# Fitting a nanobody to an HD domain-containing protein

The surface our nanobody covers is mostly helical, with glutamates and a few basic side chains surrounding a tryptophan. It belongs to the target, an HD domain-containing protein from Bacillaceae.

Target sequence: MKAGYEDDIIAAGILHDCVEDTELTIDQLKNVFGLKIASIVEGCSEPDKSLPWETRKEHSIEFLKGASEDIRAVACADKLHNIKSIIADFNQEGDKVWQRFNRGKVQQEWYYRSIAESLGHISRFPLVDDLKEEINRLFY

Starting nanobody: QVQLVESGGGLVQPGRSLRLSCAASGYPISDYVMAWYRQAPGKQRELVASILTSGSTYYADSVKGRFTISRDNGKNTVYLQMNSLKPEDTAVYYCNVIPDGYWGQGTQVTVSS

Here is the predicted structure of the unmutated complex.
Amino acid sequence: MKAGYEDDIIAAGILHDCVEDTELTIDQLKNVFGLKIASIVEGCSEPDKSLPWETRKEHSIEFLKGASEDIRAVACADKLHNIKSIIADFNQEGDKVWQRFNRGKVQQEWYYRSIAESLGHISRFPLVDDLKEEINRLFY
Amino acid sequence: QVQLVESGGGLVQPGRSLRLSCAASGYPISDYVMAWYRQAPGKQRELVASILTSGSTYYADSVKGRFTISRDNGKNTVYLQMNSLKPEDTAVYYCNVIPDGYWGQGTQVTVSS
Repeated sequence: MKAGYEDDIIAAGILHDCVEDTELTIDQLKNVFGLKIASIVEGCSEPDKSLPWETRKEHSIEFLKGASEDIRAVACADKLHNIKSIIADFNQEGDKVWQRFNRGKVQQEWYYRSIAESLGHISRFPLVDDLKEEINRLFY
Repeated sequence: QVQLVESGGGLVQPGRSLRLSCAASGYPISDYVMAWYRQAPGKQRELVASILTSGSTYYADSVKGRFTISRDNGKNTVYLQMNSLKPEDTAVYYCNVIPDGYWGQGTQVTVSS
């Protein structure tokens, strides 16, 4: 990452995907990788996927507003990666990209703009500025 | 059937205030994320503010510190208090229910000398 964050932040990003896609638990992460990485992964994870999309996103928006710098950095990098992927797909297929999402363009814009505000609330670090720039590129 | 009706727009001088209202019918607004958007002539709609089911609020950078979103669950109404208005705030303002994407008809705000 251009911001110079540690290998622990990169590892947490990779493991975040693993927890979401498998039955791997936070306690298992603590045992194998230690408290720092497990705490970052837990902070970036959505609590209950059976909840409505809006409820899950509200939880993330509120949590990240007060989260530690390491958690906010990992979450910001994850969102930046996701939005760059959406932009790449939009360049290939236009507005059809929105059909892949549980919600349409309006709801996705609300989410990304809200999460970016939360990530920069305590302190505005360069990765947040990068994220806001890509948000404007996609939605304007 | 869900219906959103915005009101409270008008012509005001720079530096003045307006309060917009969005009356909802068909479901309780307390259960949903509510938002205000605006669209200036020839521009795309932009998110202005939102209020979460918890009551937490979020604002676009361009209005932060000047606008306040709130709601009255008893009246099933969302408000946007707009202070220190600037010509750049001139737009049609819409309220929206984020989960369902329903839009009201909009209310015009014009800030001009």

Residues are numbered sequentially along each chain, not by an antibody scheme. Every structure and binding effect here is computed rather than measured.

At the start, the binder's three variable loops, CDR1 to CDR3, meet target Glu54, Glu58, Glu62, Gln107 and Trp110, while its framework reaches target residues including Glu117 and Tyr140. Each candidate makes substitutions in the reference, the best binder so far, and these carry forward only if it ranks higher.

## Candidate 1

Is the tyrosine 58 to alanine variant predicted to bind the target more strongly?

Result: No, it is predicted to bind more weakly. Binder Tyr58, in CDR2, only grazes target Ser114, yet without its ring the nanobody cannot be placed reliably. So faint a contact does not explain the loss.

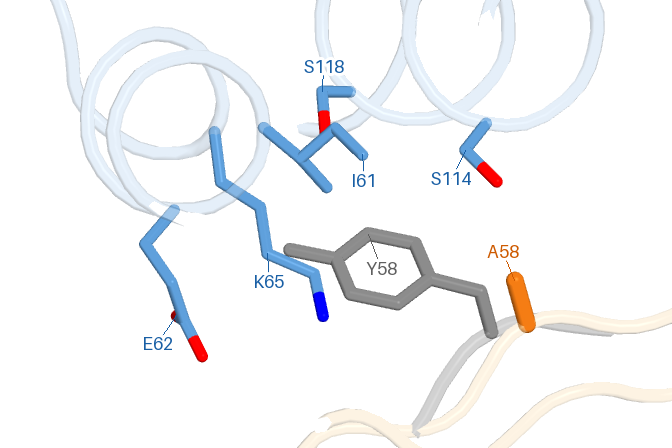
Tyrosine 58 to alanine, with the old side chain gray, the new one orange, and target residues including Ile61 and Ser114 blue. Dashes in these pictures mark polar contacts in a single prediction; some don't hold up in repeat predictions, and the text doesn't count them.

## Candidate 2

Are serine 50 to isoleucine and serine 56 to lysine together predicted to strengthen or weaken binding?

Result: They are predicted to weaken it. In the reference's CDR2, Ser50 hydrogen-bonds to target Trp110 and Ser56 brushes target Glu62. The candidate has no dependable binding position. Both replacements are larger and may crowd the interface, but we cannot separate their effects.

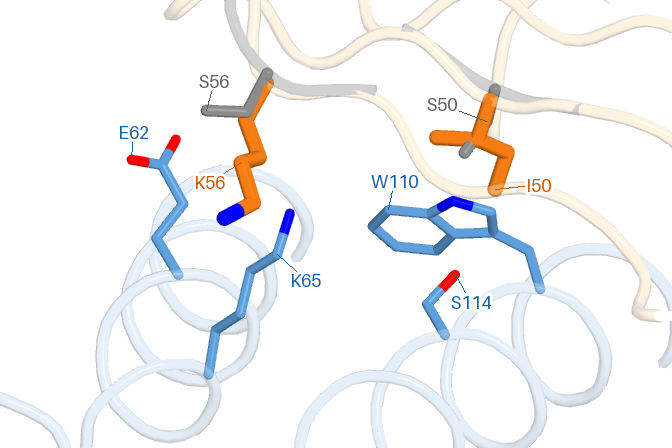
Serine 50 to isoleucine and serine 56 to lysine, overlaid on the reference pose, with target Glu62, Lys65 and Trp110.

## Candidate 3

In short, what is the expected effect of tyrosine 58 to methionine, isoleucine 98 to histidine and proline 99 to histidine?

Result: They are expected to diminish binding. In the reference's CDR3, Ile98 rests against target Gln107 and Trp110, and Pro99 against target Glu54. Polar rings may suit these places poorly, but CDR2 changes too, and the candidate's placement is too uncertain to show new contacts.

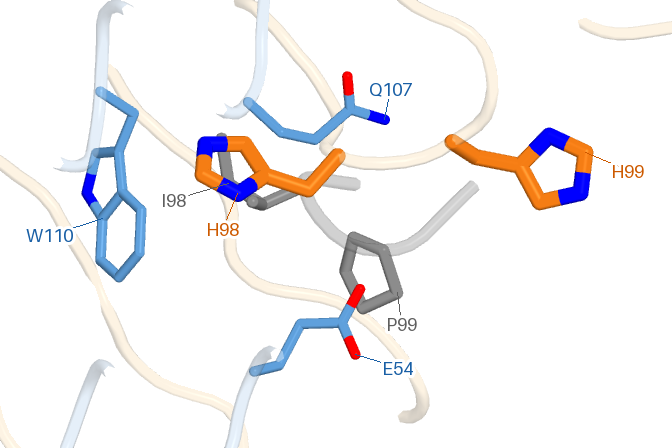
Isoleucine 98 to histidine and proline 99 to histidine, with target Glu54, Gln107 and Trp110.

## Candidate 4

Is the variant with valine 33 to isoleucine and threonine 53 to arginine predicted to bind more strongly?

Result: Yes, predicted binding is stronger, and both substitutions enter the reference. Binder Ile33, in CDR1, lies against target Glu58 and Trp110 as valine does. Binder Arg53, in CDR2, keeps threonine's packing and backbone hydrogen bond with target Glu58, and now forms a salt bridge to it and a hydrogen bond to target Thr55. A long, positive side chain plausibly suits this acidic helix, although neither substitution is tested alone.

In the framework, Tyr37 gains packing and a hydrogen bond with target Val106, while Arg45 loses its salt bridge to target Glu109.

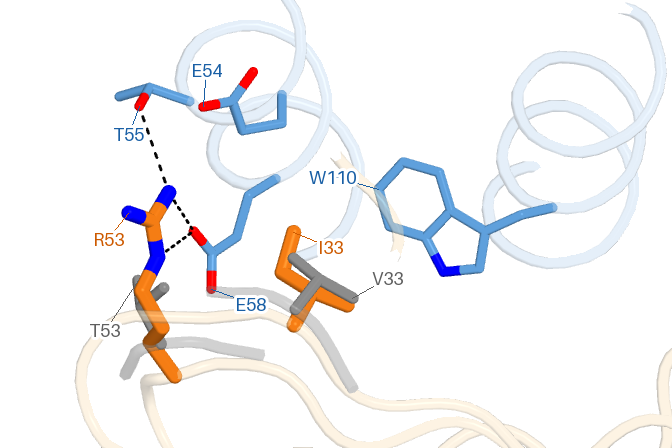
Threonine 53 to arginine and valine 33 to isoleucine, with target Thr55, Glu58 and Trp110.

## Candidate 5

Is isoleucine 98 to tryptophan predicted to strengthen or weaken binding?

Result: It is predicted to weaken it greatly. Binder Ile98 hydrogen-bonds through its backbone to target Gln107 and sets its side chain against target Trp110. With tryptophan, no convincing complex emerges. Both residues are hydrophobic, so size or shape is the likelier problem.

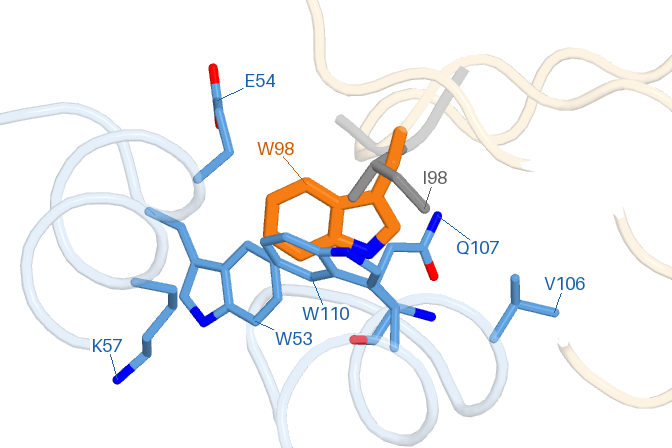
Isoleucine 98 to tryptophan, overlaid on the reference pose, with target Trp53, Gln107 and Trp110.

## Candidate 6

What effect should we expect from isoleucine 98 to tyrosine with proline 99 to aspartate?

Result: Binding is expected to diminish sharply. The nanobody no longer settles into a trustworthy position. Tyrosine brings a bulky ring toward target Trp110, and aspartate puts a negative charge where proline touches target Glu54. Crowding, repulsion or both could be responsible.

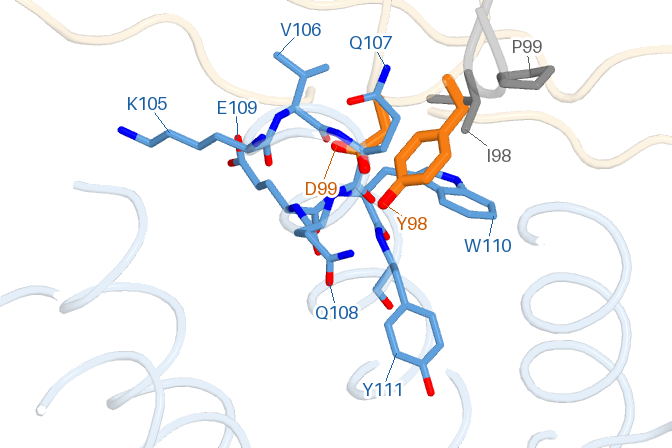
Isoleucine 98 to tyrosine and proline 99 to aspartate, overlaid on the reference pose, with target Lys105 through Tyr111.

## Candidate 7

Is the serine 50 to glutamate variant predicted to bind more strongly?

Result: No, it is predicted to bind far more weakly. The binder's small Ser50 sits within hydrogen-bonding reach of target Trp110, whereas glutamate leaves the complex ill defined. Taken with the isoleucine in candidate 2, this suggests limited room here for either a charged or a greasy side chain.

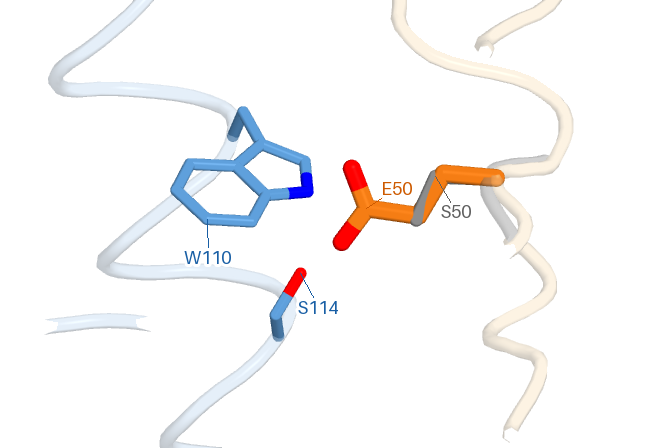
Serine 50 to glutamate, overlaid on the reference pose, with target Trp110 and Ser114.

## Candidate 8

Are arginine 53 to threonine, tyrosine 58 to phenylalanine and isoleucine 98 to proline predicted to strengthen or weaken binding?

Result: They are predicted to weaken it severely. With no reliable structure, we must reason from chemistry. Threonine cannot form the salt bridge to target Glu58, and proline lacks the backbone NH that may serve the bond to target Gln107. Phenylalanine retains the ring that now lies along target Arg113, Ser114 and Glu117. The individual effects remain unknown.

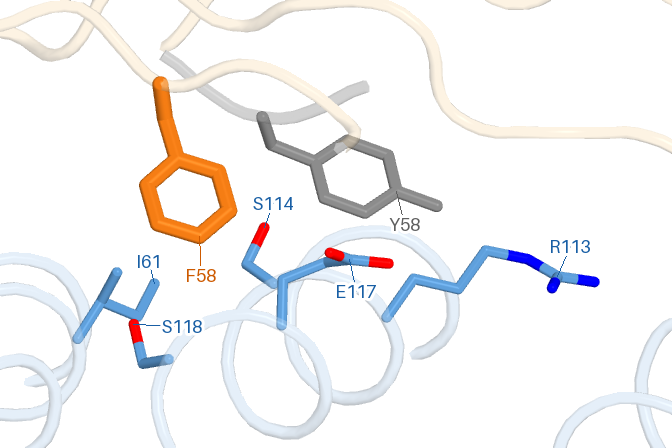
Tyrosine 58 to phenylalanine, with target Ile61, Arg113, Ser114 and Glu117.

## Candidate 9

Briefly, what is the expected effect of serine 54 to lysine, tyrosine 58 to phenylalanine and proline 99 to glutamine?

Result: They are expected to enhance binding, and all three carry forward. Binder Phe58 keeps tyrosine's contacts with target Arg113, Ser114 and Glu117, and binder Gln99 keeps proline's with target Glu54. Binder Lys54 gives up serine's hydrogen bond to target Glu62 and finds no lasting partner.

Elsewhere, binder Leu52 gains contact with target Trp110, and binder Tyr37 loses its hydrogen bond to the backbone of target Val106. These contacts do not clearly explain the gain, though extra positive charge near an acidic helix may help.

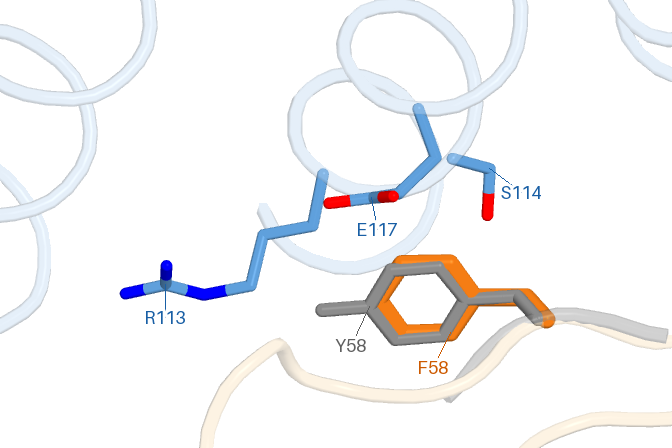
Tyrosine 58 to phenylalanine, with target Arg113, Ser114 and Glu117.

## Candidate 10

Is the variant with isoleucine 33 to histidine and isoleucine 98 to methionine predicted to bind more strongly?

Result: No, predicted binding is much weaker. Both isoleucines of the reference touch target Trp110, while the candidate's contacts cannot be established. A polar ring and a flexible chain may fit this tryptophan less well than compact, branched side chains, and either could account for the loss.

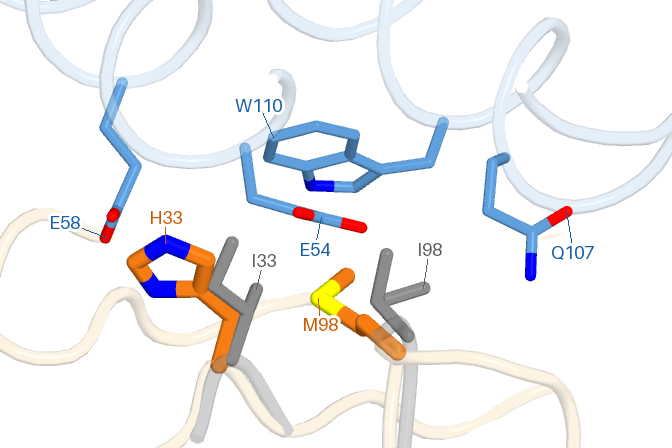
Isoleucine 33 to histidine and isoleucine 98 to methionine, overlaid on the reference pose, with target Glu58, Gln107 and Trp110.

## Candidate 11

Are isoleucine 33 to aspartate and leucine 52 to histidine predicted to strengthen or weaken binding?

Result: They are predicted to weaken it greatly. Binder Ile33 touches target Glu54 and Glu58, which would probably repel an aspartate. Binder Leu52 nestles among target Glu58, Ile61, Glu62 and Trp110, where a ring may fit badly. The candidate yields no credible arrangement to distinguish these ideas.

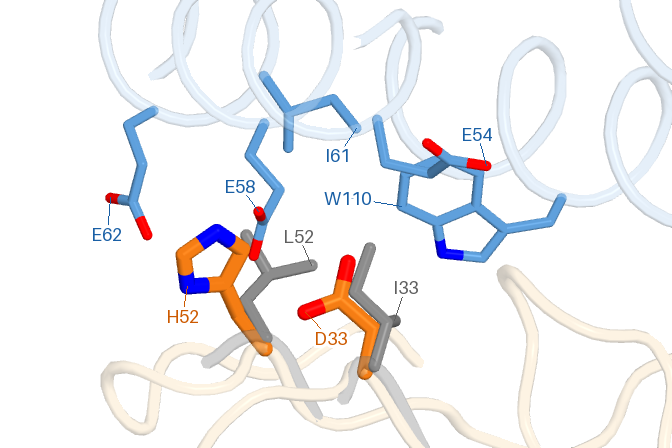
Leucine 52 to histidine and isoleucine 33 to aspartate, overlaid on the reference pose, with target Glu54, Glu58, Ile61 and Trp110.

## Candidate 12

What is the expected effect of leucine 52 to tyrosine?

Result: It is expected to diminish binding steeply. Leucine's contacts, stretching from target Glu58 across to Trp110, give way to an uncertain placement. Because this substitution stands alone, it is better evidence that binder position 52 may lack room for an aromatic ring.

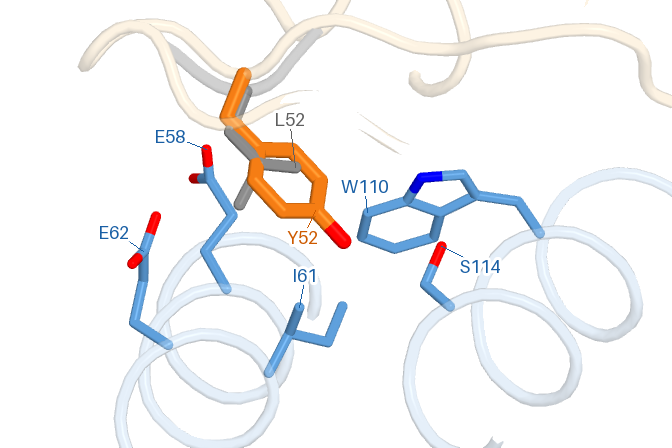
Leucine 52 to tyrosine, overlaid on the reference pose, with target Glu58, Ile61, Glu62 and Trp110.

## Candidate 13

Is the variant with aspartate 31 to glycine, isoleucine 33 to leucine and arginine 53 to glycine predicted to bind more strongly?

Result: No, it is predicted to bind much more weakly. Binder Asp31 has no consistent target partner, but leucine shifts the branching beside target Trp110, and removing arginine sacrifices the salt bridge to target Glu58. The glycines may also loosen their loops. The modelled complex is too doubtful to identify a cause.

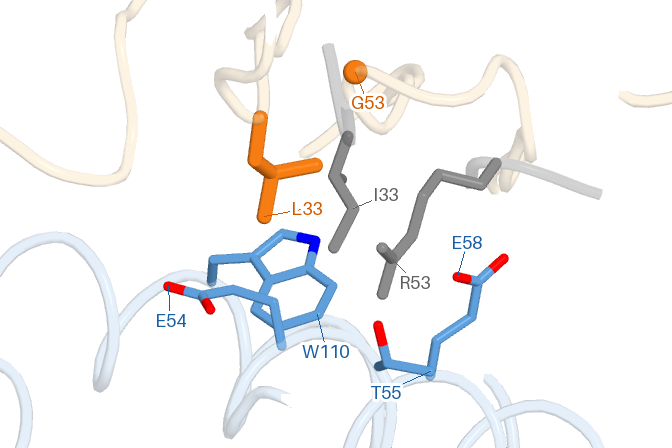
Isoleucine 33 to leucine and arginine 53 to glycine, with target Thr55, Glu58 and Trp110.

## Candidate 14

Are serine 56 to asparagine, isoleucine 98 to phenylalanine and glutamine 99 to lysine predicted to strengthen or weaken binding?

Result: They are predicted to weaken it severely. The reference's Ser56 now hydrogen-bonds to target Glu62, and the candidate's poorly defined position leaves open whether asparagine can. Lysine might seem attractive beside target Glu54, but it arrives with another ring at binder position 98. Candidate 5 makes that ring a reasonable suspect.

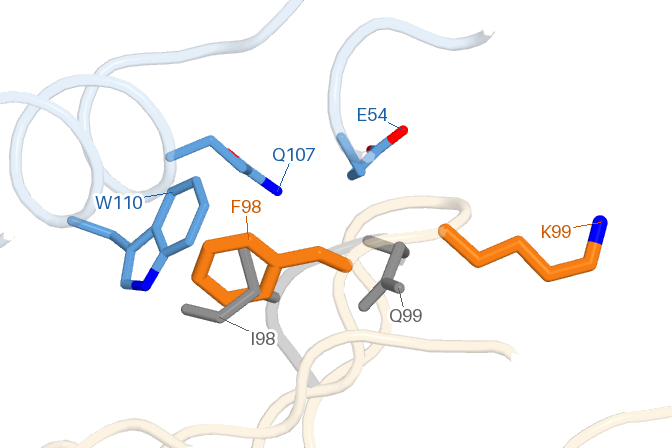
Isoleucine 98 to phenylalanine and glutamine 99 to lysine, with target Glu54, Gln107 and Trp110.

## Candidate 15

What should we expect from phenylalanine 58 to tryptophan?

Result: It is expected to diminish binding. Binder Trp58 still lies along target Arg113, Ser114 and Glu117, and even adds a hydrogen bond to the backbone of that arginine. However, binder Asp61 loses its salt bridge with target Lys132. Perhaps the larger ring nudges the nearby framework, so that a local gain carries a cost elsewhere.

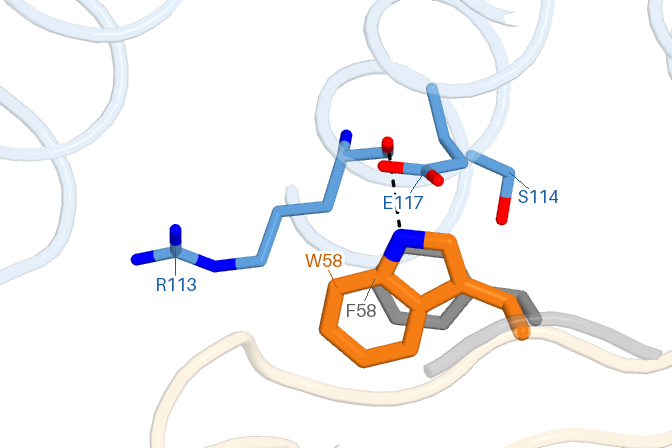
Phenylalanine 58 to tryptophan, with target Arg113, Ser114 and Glu117.

## Candidate 16

Is the arginine 53 to leucine variant predicted to bind more strongly?

Result: No, predicted binding is far weaker. Leucine's side chain can supply neither the salt bridge to target Glu58 nor the hydrogen bond to target Thr55, and no clear binding mode remains. Since the original threonine also hydrogen-bonds to that glutamate, we can infer that this position prefers a polar side chain.

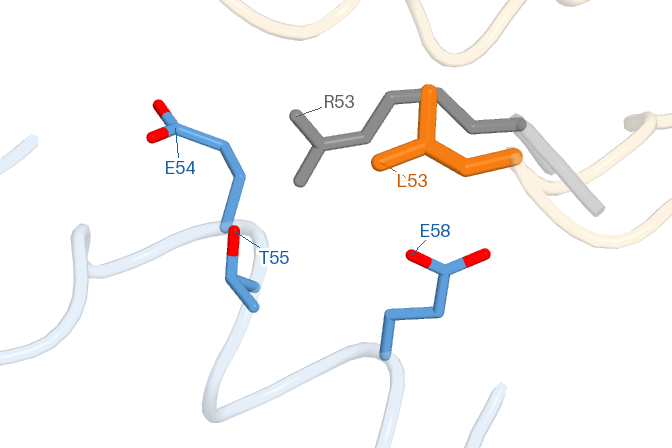
Arginine 53 to leucine, with target Glu54, Thr55 and Glu58.

## Candidate 17

Is leucine 52 to aspartate predicted to strengthen or weaken binding?

Result: It is predicted to strengthen it, and this candidate becomes the reference. Binder Asp52 drops leucine's contacts with target Ile61, Glu62 and Trp110, and sits against the like charge of target Glu58. Binder Ser50 loses its hydrogen bond to target Trp110, and binder Leu47 parts from target Trp110 and Arg113. In return, binder Lys54 gains contact with target Glu58, and binder Ile98 gains packing against target Gln107.

The contacts do not readily explain the improvement. One possibility is that aspartate helps position its positive neighbours in the loop, Arg53 and Lys54.

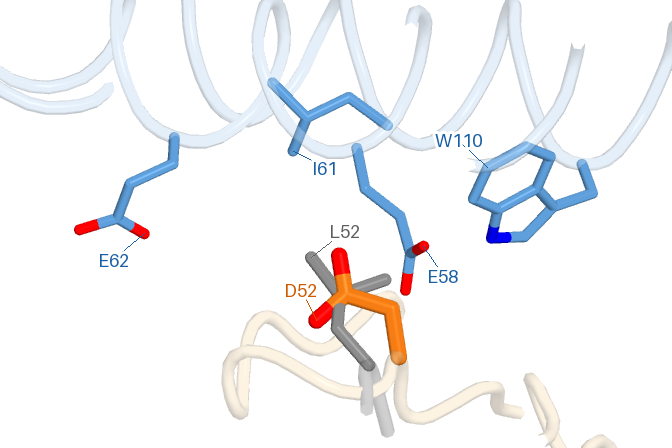
Leucine 52 to aspartate, with target Glu58, Ile61, Glu62 and Trp110.

## Candidate 18

What is the expected effect of lysine 54 to serine with glutamine 99 to proline?

Result: They are expected to diminish binding greatly, so the reference stands. Binder Lys54 lies against target Glu58 and Glu62, and binder Gln99 against target Glu54. Restoring the original residues leaves the nanobody without a dependable placement, although earlier designs accommodate both. Context seems to matter: binder Asp52 may need the lysine to offset its charge, but this paired change cannot establish that.

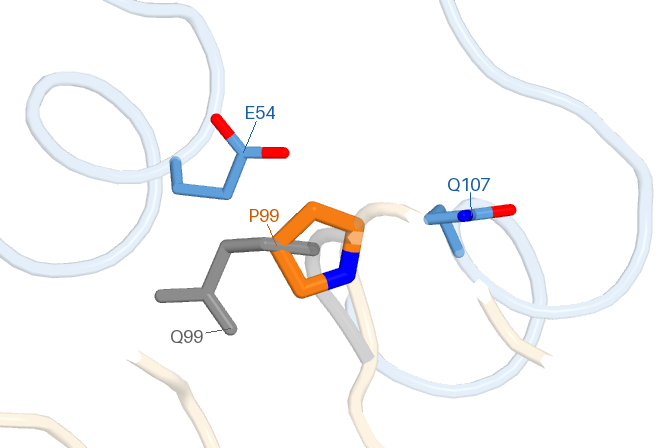
Glutamine 99 to proline, with target Glu54 and Gln107.

## The resulting design

Candidate 17 is the overall best, ranking far above the start, with moderate confidence in its predicted interface. It carries valine 33 to isoleucine, leucine 52 to aspartate, threonine 53 to arginine, serine 54 to lysine, tyrosine 58 to phenylalanine and proline 99 to glutamine.

Final sequence: QVQLVESGGGLVQPGRSLRLSCAASGYPISDYIMAWYRQAPGKQRELVASIDRKGSTFYADSVKGRFTISRDNGKNTVYLQMNSLKPEDTAVYYCNVIQDGYWGQGTQVTVSS

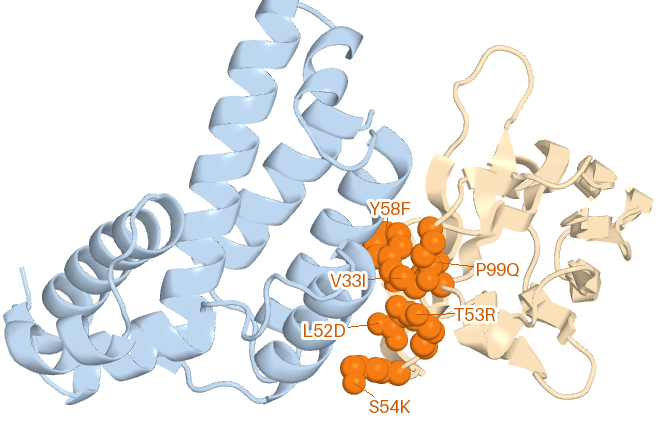
The whole final complex, with the target pale blue, the binder pale orange, and side chains that differ from the start as orange spheres.

## What does this target want from a binder?

Along the target's acidic helix, the predictions favor a polar CDR2 with positive side chains. Binder Arg53 engages target Thr55 and Glu58, binder Lys54 lies against target Glu58 and Glu62, and binder Ser56 hydrogen-bonds to target Glu62 and Lys65. In that setting, aspartate is preferred to leucine at binder position 52.

Against target Trp110, they favor compact, branched hydrophobic residues, here binder Ile33 and Ile98, with the latter's backbone bonded to target Gln107. Beside target Arg113 and Glu117, they favor a single aromatic ring at binder position 58. Binder Gln99 touches target Glu54, though its own contribution is never isolated.

On the binder, the predictions argue against rings at 52 and 98, larger side chains at 50, a nonpolar residue at 53, and alanine or tryptophan at 58. Polar residues at 33 also look unfavorable, although that warning, like any drawn only from combined substitutions, is less secure.